Editing a nanobody against a Bacteroidota NTF2 family protein

The starting design is a 125-residue nanobody set against a nuclear transport factor 2 (NTF2) family protein from Bacteroidota, possibly one domain of it. All structures here are models, and every verdict on binding comes from a computed assessment of the interface rather than a measurement. Residues are numbered sequentially along each chain, without an antibody numbering scheme.

Target sequence: MKPTQLVFNFQLIEDKLNDAYVNNDCEKLEELLSNGWSIVEPSFGIISKTDFLKLMKEGKLVHSKMRKEVLQVKNFENIVIVISKGKNIGEYLNVPFDIEVWVTNIFRIENSRWVCILTQEAPIPCVVA

Starting nanobody: QVQLVESGGGLVQTGGSLRLSCAASGRTFSISIMGWFRQAPGKEREFVSSIKMSDGSTFYANSVKGRFTISRDNAKNTVYLQMNSLKAEDTAVYYCAASRYGYLVMNVLSGNNYWGQGTQVTVSS

Structure prediction before any mutation:
Amino acid sequence: MKPTQLVFNFQLIEDKLNDAYVNNDCEKLEELLSNGWSIVEPSFGIISKTDFLKLMKEGKLVHSKMRKEVLQVKNFENIVIVISKGKNIGEYLNVPFDIEVWVTNIFRIENSRWVCILTQEAPIPCVVA
Amino acid sequence: QVQLVESGGGLVQTGGSLRLSCAASGRTFSISIMGWFRQAPGKEREFVSSIKMSDGSTFYANSVKGRFTISRDNAKNTVYLQMNSLKAEDTAVYYCAASRYGYLVMNVLSGNNYWGQGTQVTVSS
Repeated sequence: MKPTQLVFNFQLIEDKLNDAYVNNDCEKLEELLSNGWSIVEPSFGIISKTDFLKLMKEGKLVHSKMRKEVLQVKNFENIVIVISKGKNIGEYLNVPFDIEVWVTNIFRIENSRWVCILTQEAPIPCVVA
Repeated sequence: QVQLVESGGGLVQTGGSLRLSCAASGRTFSISIMGWFRQAPGKEREFVSSIKMSDGSTFYANSVKGRFTISRDNAKNTVYLQMNSLKAEDTAVYYCAASRYGYLVMNVLSGNNYWGQGTQVTVSS
């Protein structure tokens, strides 16, 4: 598959994932995230799939907008690394966030479907002294 | 290596106004957002307001919208909270917070926020 076709295909996959976050669609997220999925984030460290989905189910973590542009896709046959940049808007424990992030997602083929096995987010500071 | 110092707390009658200040010192160039939390006795700390230092975008808890206004003075590395139409339920210790990551978190132990020492606001009838 050519690099531009990979970016297009994984943009569609990323859009499904991001839509599931915004819609609080935990059933869809169970399908799109592997059982061993975790997310690494500077403020919270490593958060398991179970803990992350619990926050969403309990209304403690809510996303109102999540838009990511896929910039690179690295293909290793049954493993794909997707690098994107995007915007996360929402609330955690009623504290608002509206941030831009670098995102690395790692996908693996499971039962003929791409599932995300790891997410790393790096907030992009927008600093003006 | 950021220090935050709050001022402006005090005793005020219901319906009155107060203006809180929070001055940042140290490595202030890394601060991308500043804001306010509050904690009443026996209650959990809660978010009040925040402002992005880059573009001045503001955020407010629903309980304070229309009554409180956050503002910034980037030259002084200071944020202000103008509190109008004060109610008894606004009584709390108000804490200034700042972060390099562009968002604030509630959990004092997370390491995301720098925190001030707090300033007492008491609203009496």

The nanobody's framework residues F37 and F47, with F59 of CDR2, cover the target strand around V95 and P96. CDR2 also reaches the target's D98 and C126. CDR3 lies across the target's E41 to F44 segment and extends to L93, F97, I99 and P123. Each candidate is made from, and compared with, the best design so far, called the template. Edited positions always belong to the nanobody.

1. N112S shortens a CDR3 residue that rests against the target's S43 and hydrogen bonds to it. Predicted binding is essentially unchanged, and the template stays. Serine keeps the contact without the hydrogen bond, while the nanobody's S32 gains a bond to the target's C126 backbone. The original bond seems dispensable, or its loss is offset.

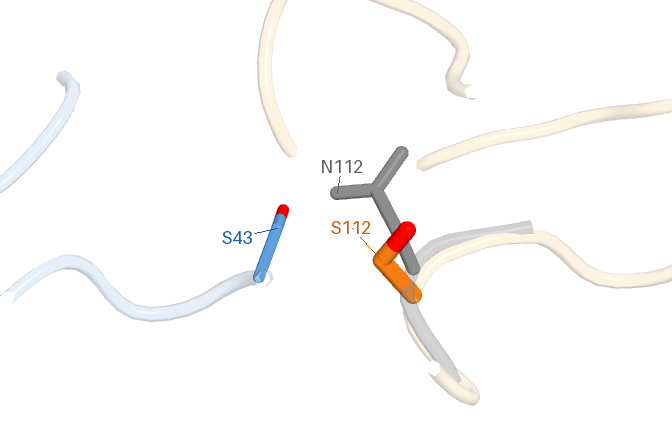
N112S beside target S43, with the old side chain in gray, the new one in orange and target residues in blue. These views use one predicted model apiece and draw its polar contacts as dashes; the text counts only contacts that most of the models share.

2. K52N replaces a CDR2 lysine that lies against the target's D98, forming a salt bridge and a backbone hydrogen bond with it, close to the like charge of target K87. The candidate is predicted to bind far more weakly and cannot be placed reliably. Asparagine is shorter and neutral, so it probably cannot maintain the link to D98.

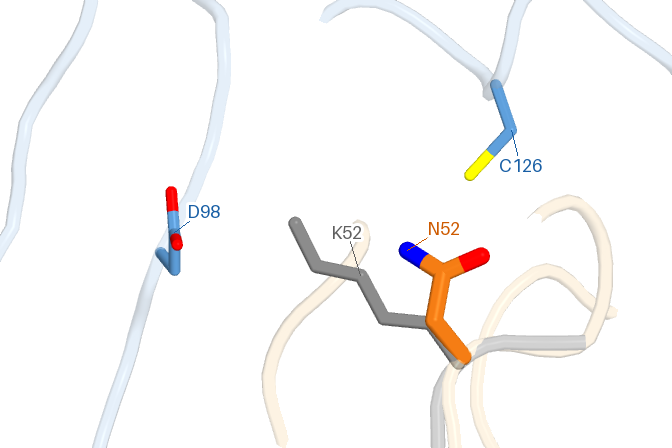
K52N with target residues D98 and C126.

3. S32Y/G102N/Y103F changes CDR1 and CDR3 together. S32 and G102 only graze the target's C126 and I99, respectively, whereas Y103 hydrogen bonds to target E41 and S43 and sits against S43, F97, I99 and P123. The combination is predicted to destabilize the complex severely, leaving no trustworthy pose. Phenylalanine lacks the hydroxyl for those bonds, but added bulk at the other positions could also be responsible.

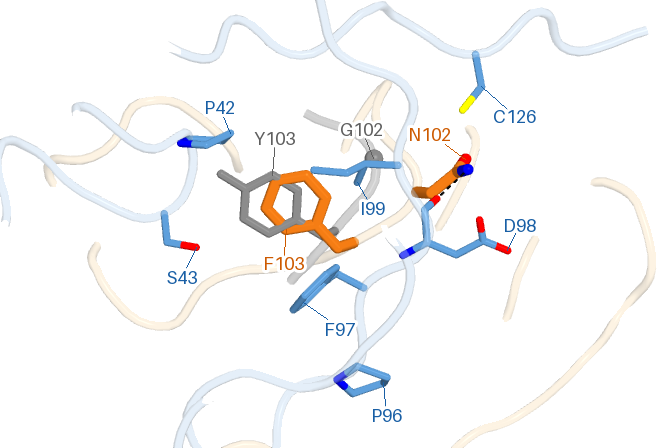
Y103F and G102N among target residues including S43, F97, I99 and C126.

4. Y103W edits the same tyrosine alone, between the target's polar E41 and S43 and its hydrophobic F97 and I99. Binding is predicted to be greatly impaired, and the model settles on no reliable arrangement. Aromatic character is evidently not enough: the larger indole probably fits poorly and cannot put a polar group where the hydroxyl was.

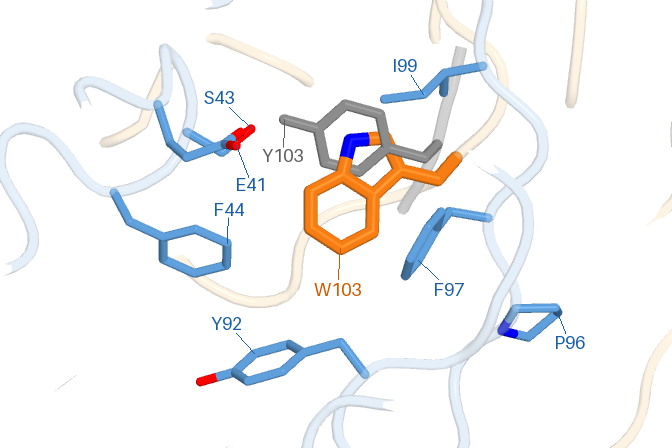
Y103W with target E41, S43, F97, I99 and their neighbors.

5. V105I/S110A alters a CDR3 valine resting on the target's F44 and a serine that just brushes target S43. Conservative as it looks, this pair is predicted to bind much more weakly. Both positions keep their contacts, although the nanobody's K52 no longer lies snugly against target D98. The contacts do not explain so large a drop.

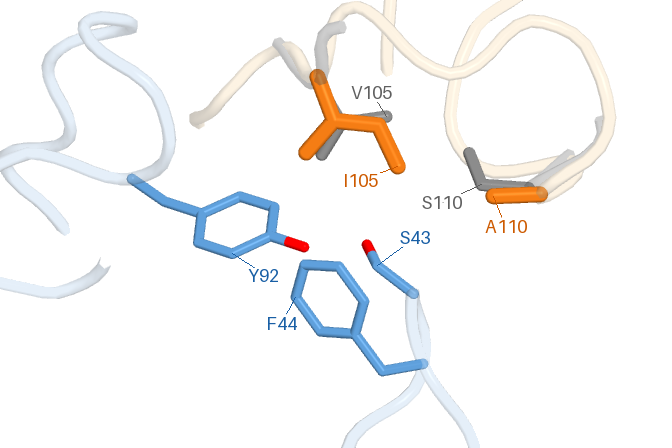
V105I and S110A near target S43, F44 and Y92.

6. F29L/I31M/S110L combines changes to CDR1 residues that have no lasting target contact with another edit of the serine at the edge of target S43. The result is predicted to impair binding heavily, with no dependable pose. Leucine might crowd the interface, or the CDR1 edits might disturb that loop's shape; the effects cannot be separated.

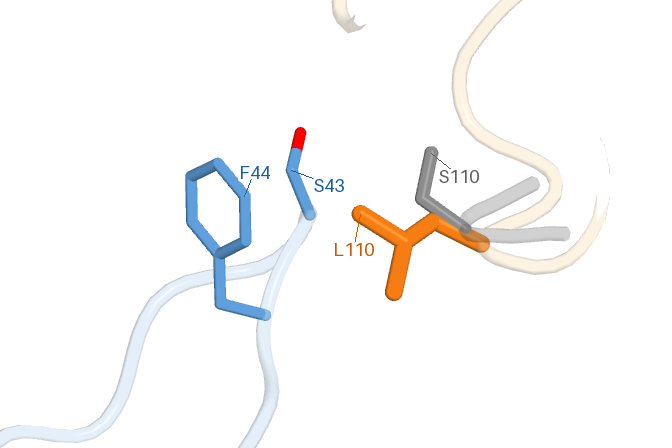
S110L near target S43 and F44, with the candidate laid onto the template's pose.

7. Y101R exchanges a CDR3 ring that leans on the target's P42 for a long, charged side chain. This is predicted to destabilize the complex sharply. Arginine still touches P42 and even adds a hydrogen bond to target S43. A plausible explanation is that the bond does not repay the cost of holding a charge, without a salt bridge, against a nonpolar proline.

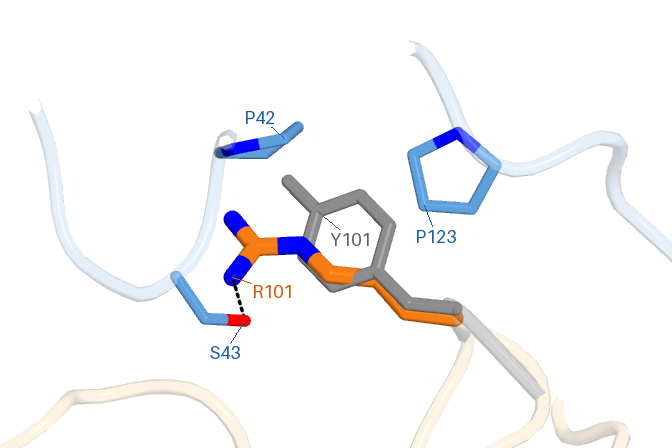
Y101R with target P42, S43 and P123.

8. F59M/M106I changes two hydrophobic residues: F59 covers the target's P96 and D98, and M106 covers its L93 and V95. The candidate is predicted to bind more tightly and becomes the template. M59 retains only P96 and I106 only L93, while the nanobody's S32 settles against target C126. The shorter, branched isoleucine may let the loops seat better, but neither edit is tested alone.

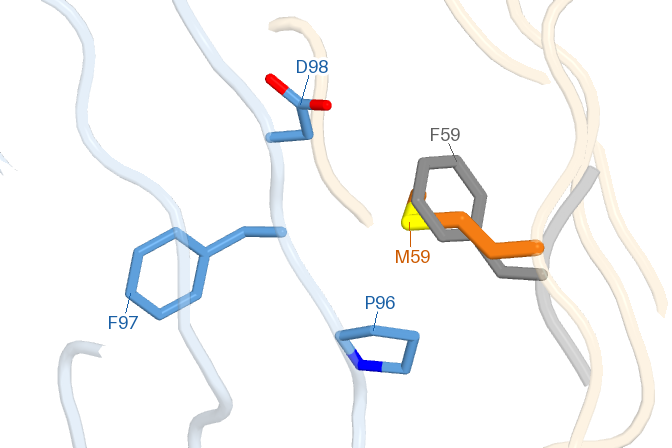
F59M with target P96, F97 and D98.

9. M53L edits a CDR2 residue in glancing contact with the target's V128. It makes no appreciable difference to predicted binding and is not kept. Leucine touches V128 just as lightly, as one might expect for an exchange of similar side chains at the rim.

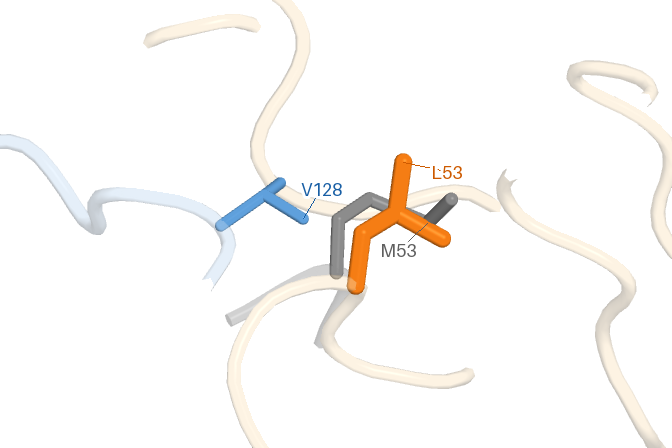
M53L beside target V128.

10. M59K/Y101F/Y103K replaces the methionine on the target's P96, the tyrosine now touching its P42 and P123, and the tyrosine bonded to its E41 and S43. Together these are predicted to impair binding substantially. K59 and F101 preserve their predecessors' contacts. K103 forms a salt bridge with target E41 and lies along F44, F97 and I99, but loses S43. Placing lysines against largely nonpolar surfaces may cost more than the salt bridge returns.

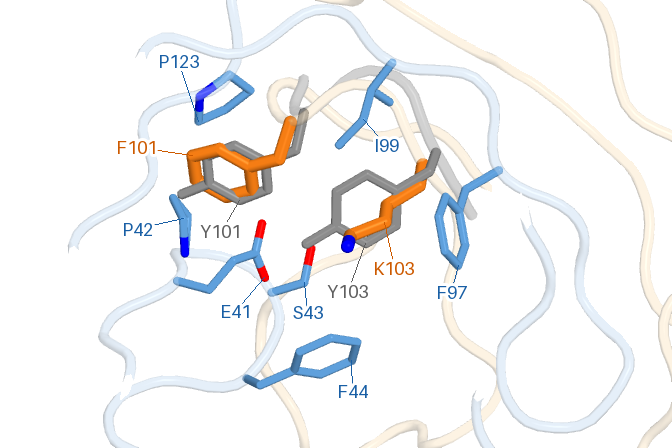
Y103K and Y101F among target residues including E41, P42, S43, F97 and I99.

11. Y101L puts an aliphatic side chain in place of the ring on the target's P42 and P123. The edit is predicted to stabilize the complex and joins the template. Leucine keeps only P42, and the nanobody's Y103 takes up P123 again. I106 picks up target V95, while S32 eases away from target C126. A compact nonpolar residue probably suits the proline and leaves Y103 more room.

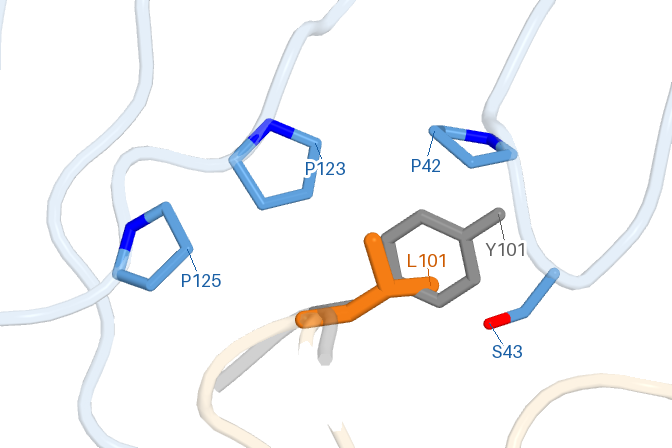
Y101L with target P42, S43, P123 and P125.

12. K52G/S54R/L101F changes the lysine bonded to the target's D98 backbone, the serine against its C126 and the leucine on its P42. The candidate is predicted to bind far more weakly, and its pose shifts. G52 makes no steady contact, R54 moves to target V127, F101 stays on P42, and I106 loses target V95. Removing the lysine is a likely contributor, given candidate 2, though the other edits may share the blame.

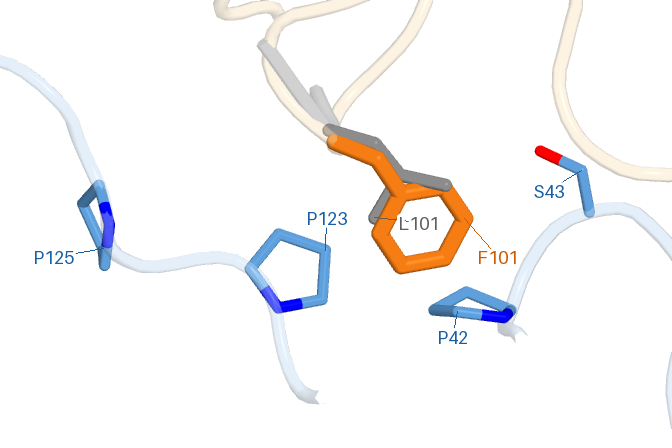
L101F with target P42, S43, P123 and P125.

13. Y103T/N112Y replaces both CDR3 residues that hydrogen bond to the target's S43; Y103 also reaches target E41, I99 and P123. The complex is predicted to be strongly destabilized, and no convincing pose emerges. Threonine has a hydroxyl but is probably too short to span the tyrosine's site, and a ring at 112 may add crowding.

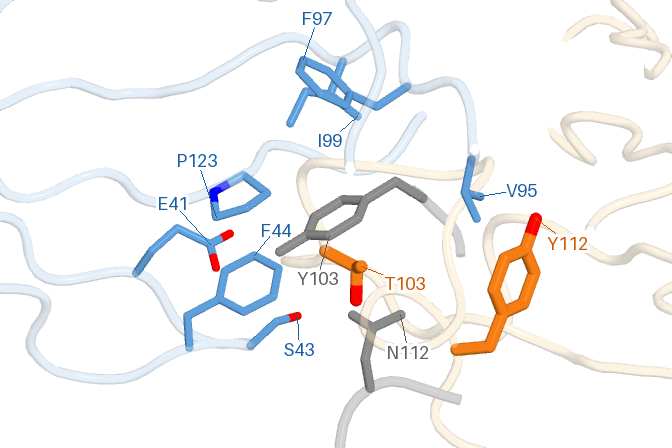
Y103T and N112Y near target E41, S43, I99 and P123, with the candidate laid onto the template's pose.

14. M59F/G102P/N112S restores the phenylalanine over the target's P96, replaces a glycine that skims its I99 and P125, and again shortens the asparagine bonded to its S43. This set is predicted to improve binding, and all three edits enter the template. F59 regains target D98, S112 touches S43 without a hydrogen bond, and P102 nestles against target I99, P123 and I124. Elsewhere, S32 and K52 close on target C126, with S32 bonding to its backbone; K52 is no longer close to target K87, and I106 lets go of V95. Proline plausibly fills a hydrophobic gap and stiffens CDR3, but its contribution is not isolated.

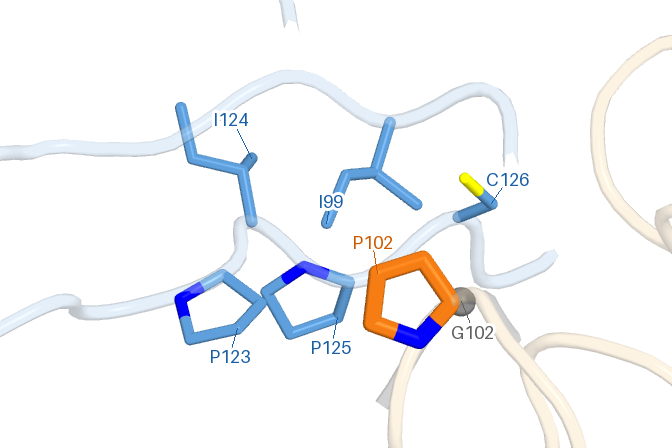
G102P with target I99, P123, I124, P125 and C126.

15. S32I replaces the CDR1 serine that now touches the target's C126 and hydrogen bonds to its backbone. The candidate is predicted to bind more weakly, so the serine stays. Isoleucine contacts target P125 instead, K52 loses C126, and the nanobody's S54 loses its hydrogen bonds to the C126 backbone. The bulkier nonpolar group seems to push this stretch of the target away from CDR2.

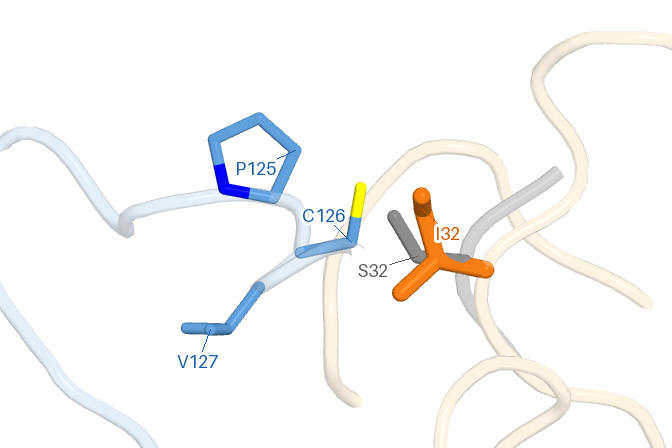
S32I with target P125, C126 and V127.

16. S30A removes the hydroxyl from a CDR1 residue that only grazes the target's V127. Predicted binding stays about level, and the template is retained. Alanine makes the same faint contact, suggesting that the hydroxyl contributes little.

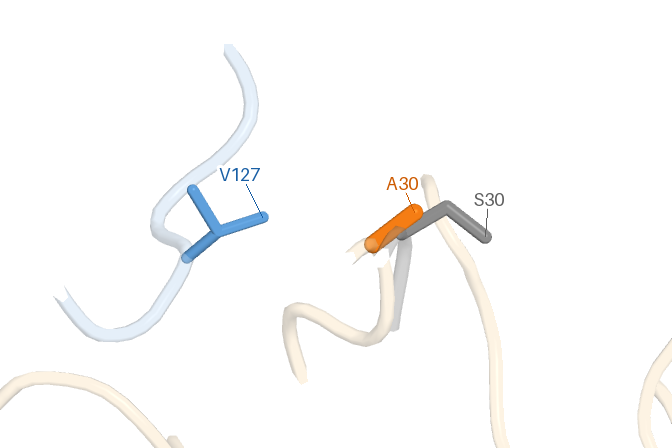
S30A beside target V127.

The best design overall is candidate 14, which differs from the start by Y101L/G102P/M106I/N112S, with position 59 back to phenylalanine. It is predicted to bind far more tightly than the starting nanobody, and its interface is modelled with confidence.

Final nanobody: QVQLVESGGGLVQTGGSLRLSCAASGRTFSISIMGWFRQAPGKEREFVSSIKMSDGSTFYANSVKGRFTISRDNAKNTVYLQMNSLKAEDTAVYYCAASRLPYLVINVLSGSNYWGQGTQVTVSS

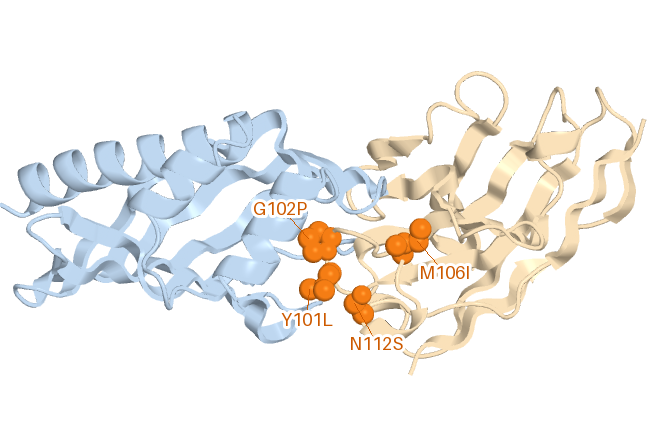
The final complex, with the target in pale blue, the nanobody in pale orange and side chains that differ from the start as orange spheres.

For this target, the predictions favor a tyrosine at nanobody position 103, bonding to target E41 and S43 while its ring meets I99 and P123. They favor compact nonpolar residues around it: L101 on target P42, V105 on F44, I106 on L93 and P102 against I99, P123 and I124, although I106 and P102 arrive only alongside other edits. The nanobody's F37 and F47, never varied, join F59 in covering target V95 and P96. K52 should remain to reach the target's D98 backbone, with small polar S32 and S54 holding the backbone of target C126.

The predictions argue against replacing Y103 or K52, putting a charge at 101, or adding bulk at 32. Both candidates that alter S110 also fare poorly, though with other edits present. Positions 30, 53 and 112 tolerate the modest changes tried. A new hydrogen bond or salt bridge is no guarantee of a predicted gain here, and the models seem to favor a close nonpolar fit that leaves the central polar contacts in place.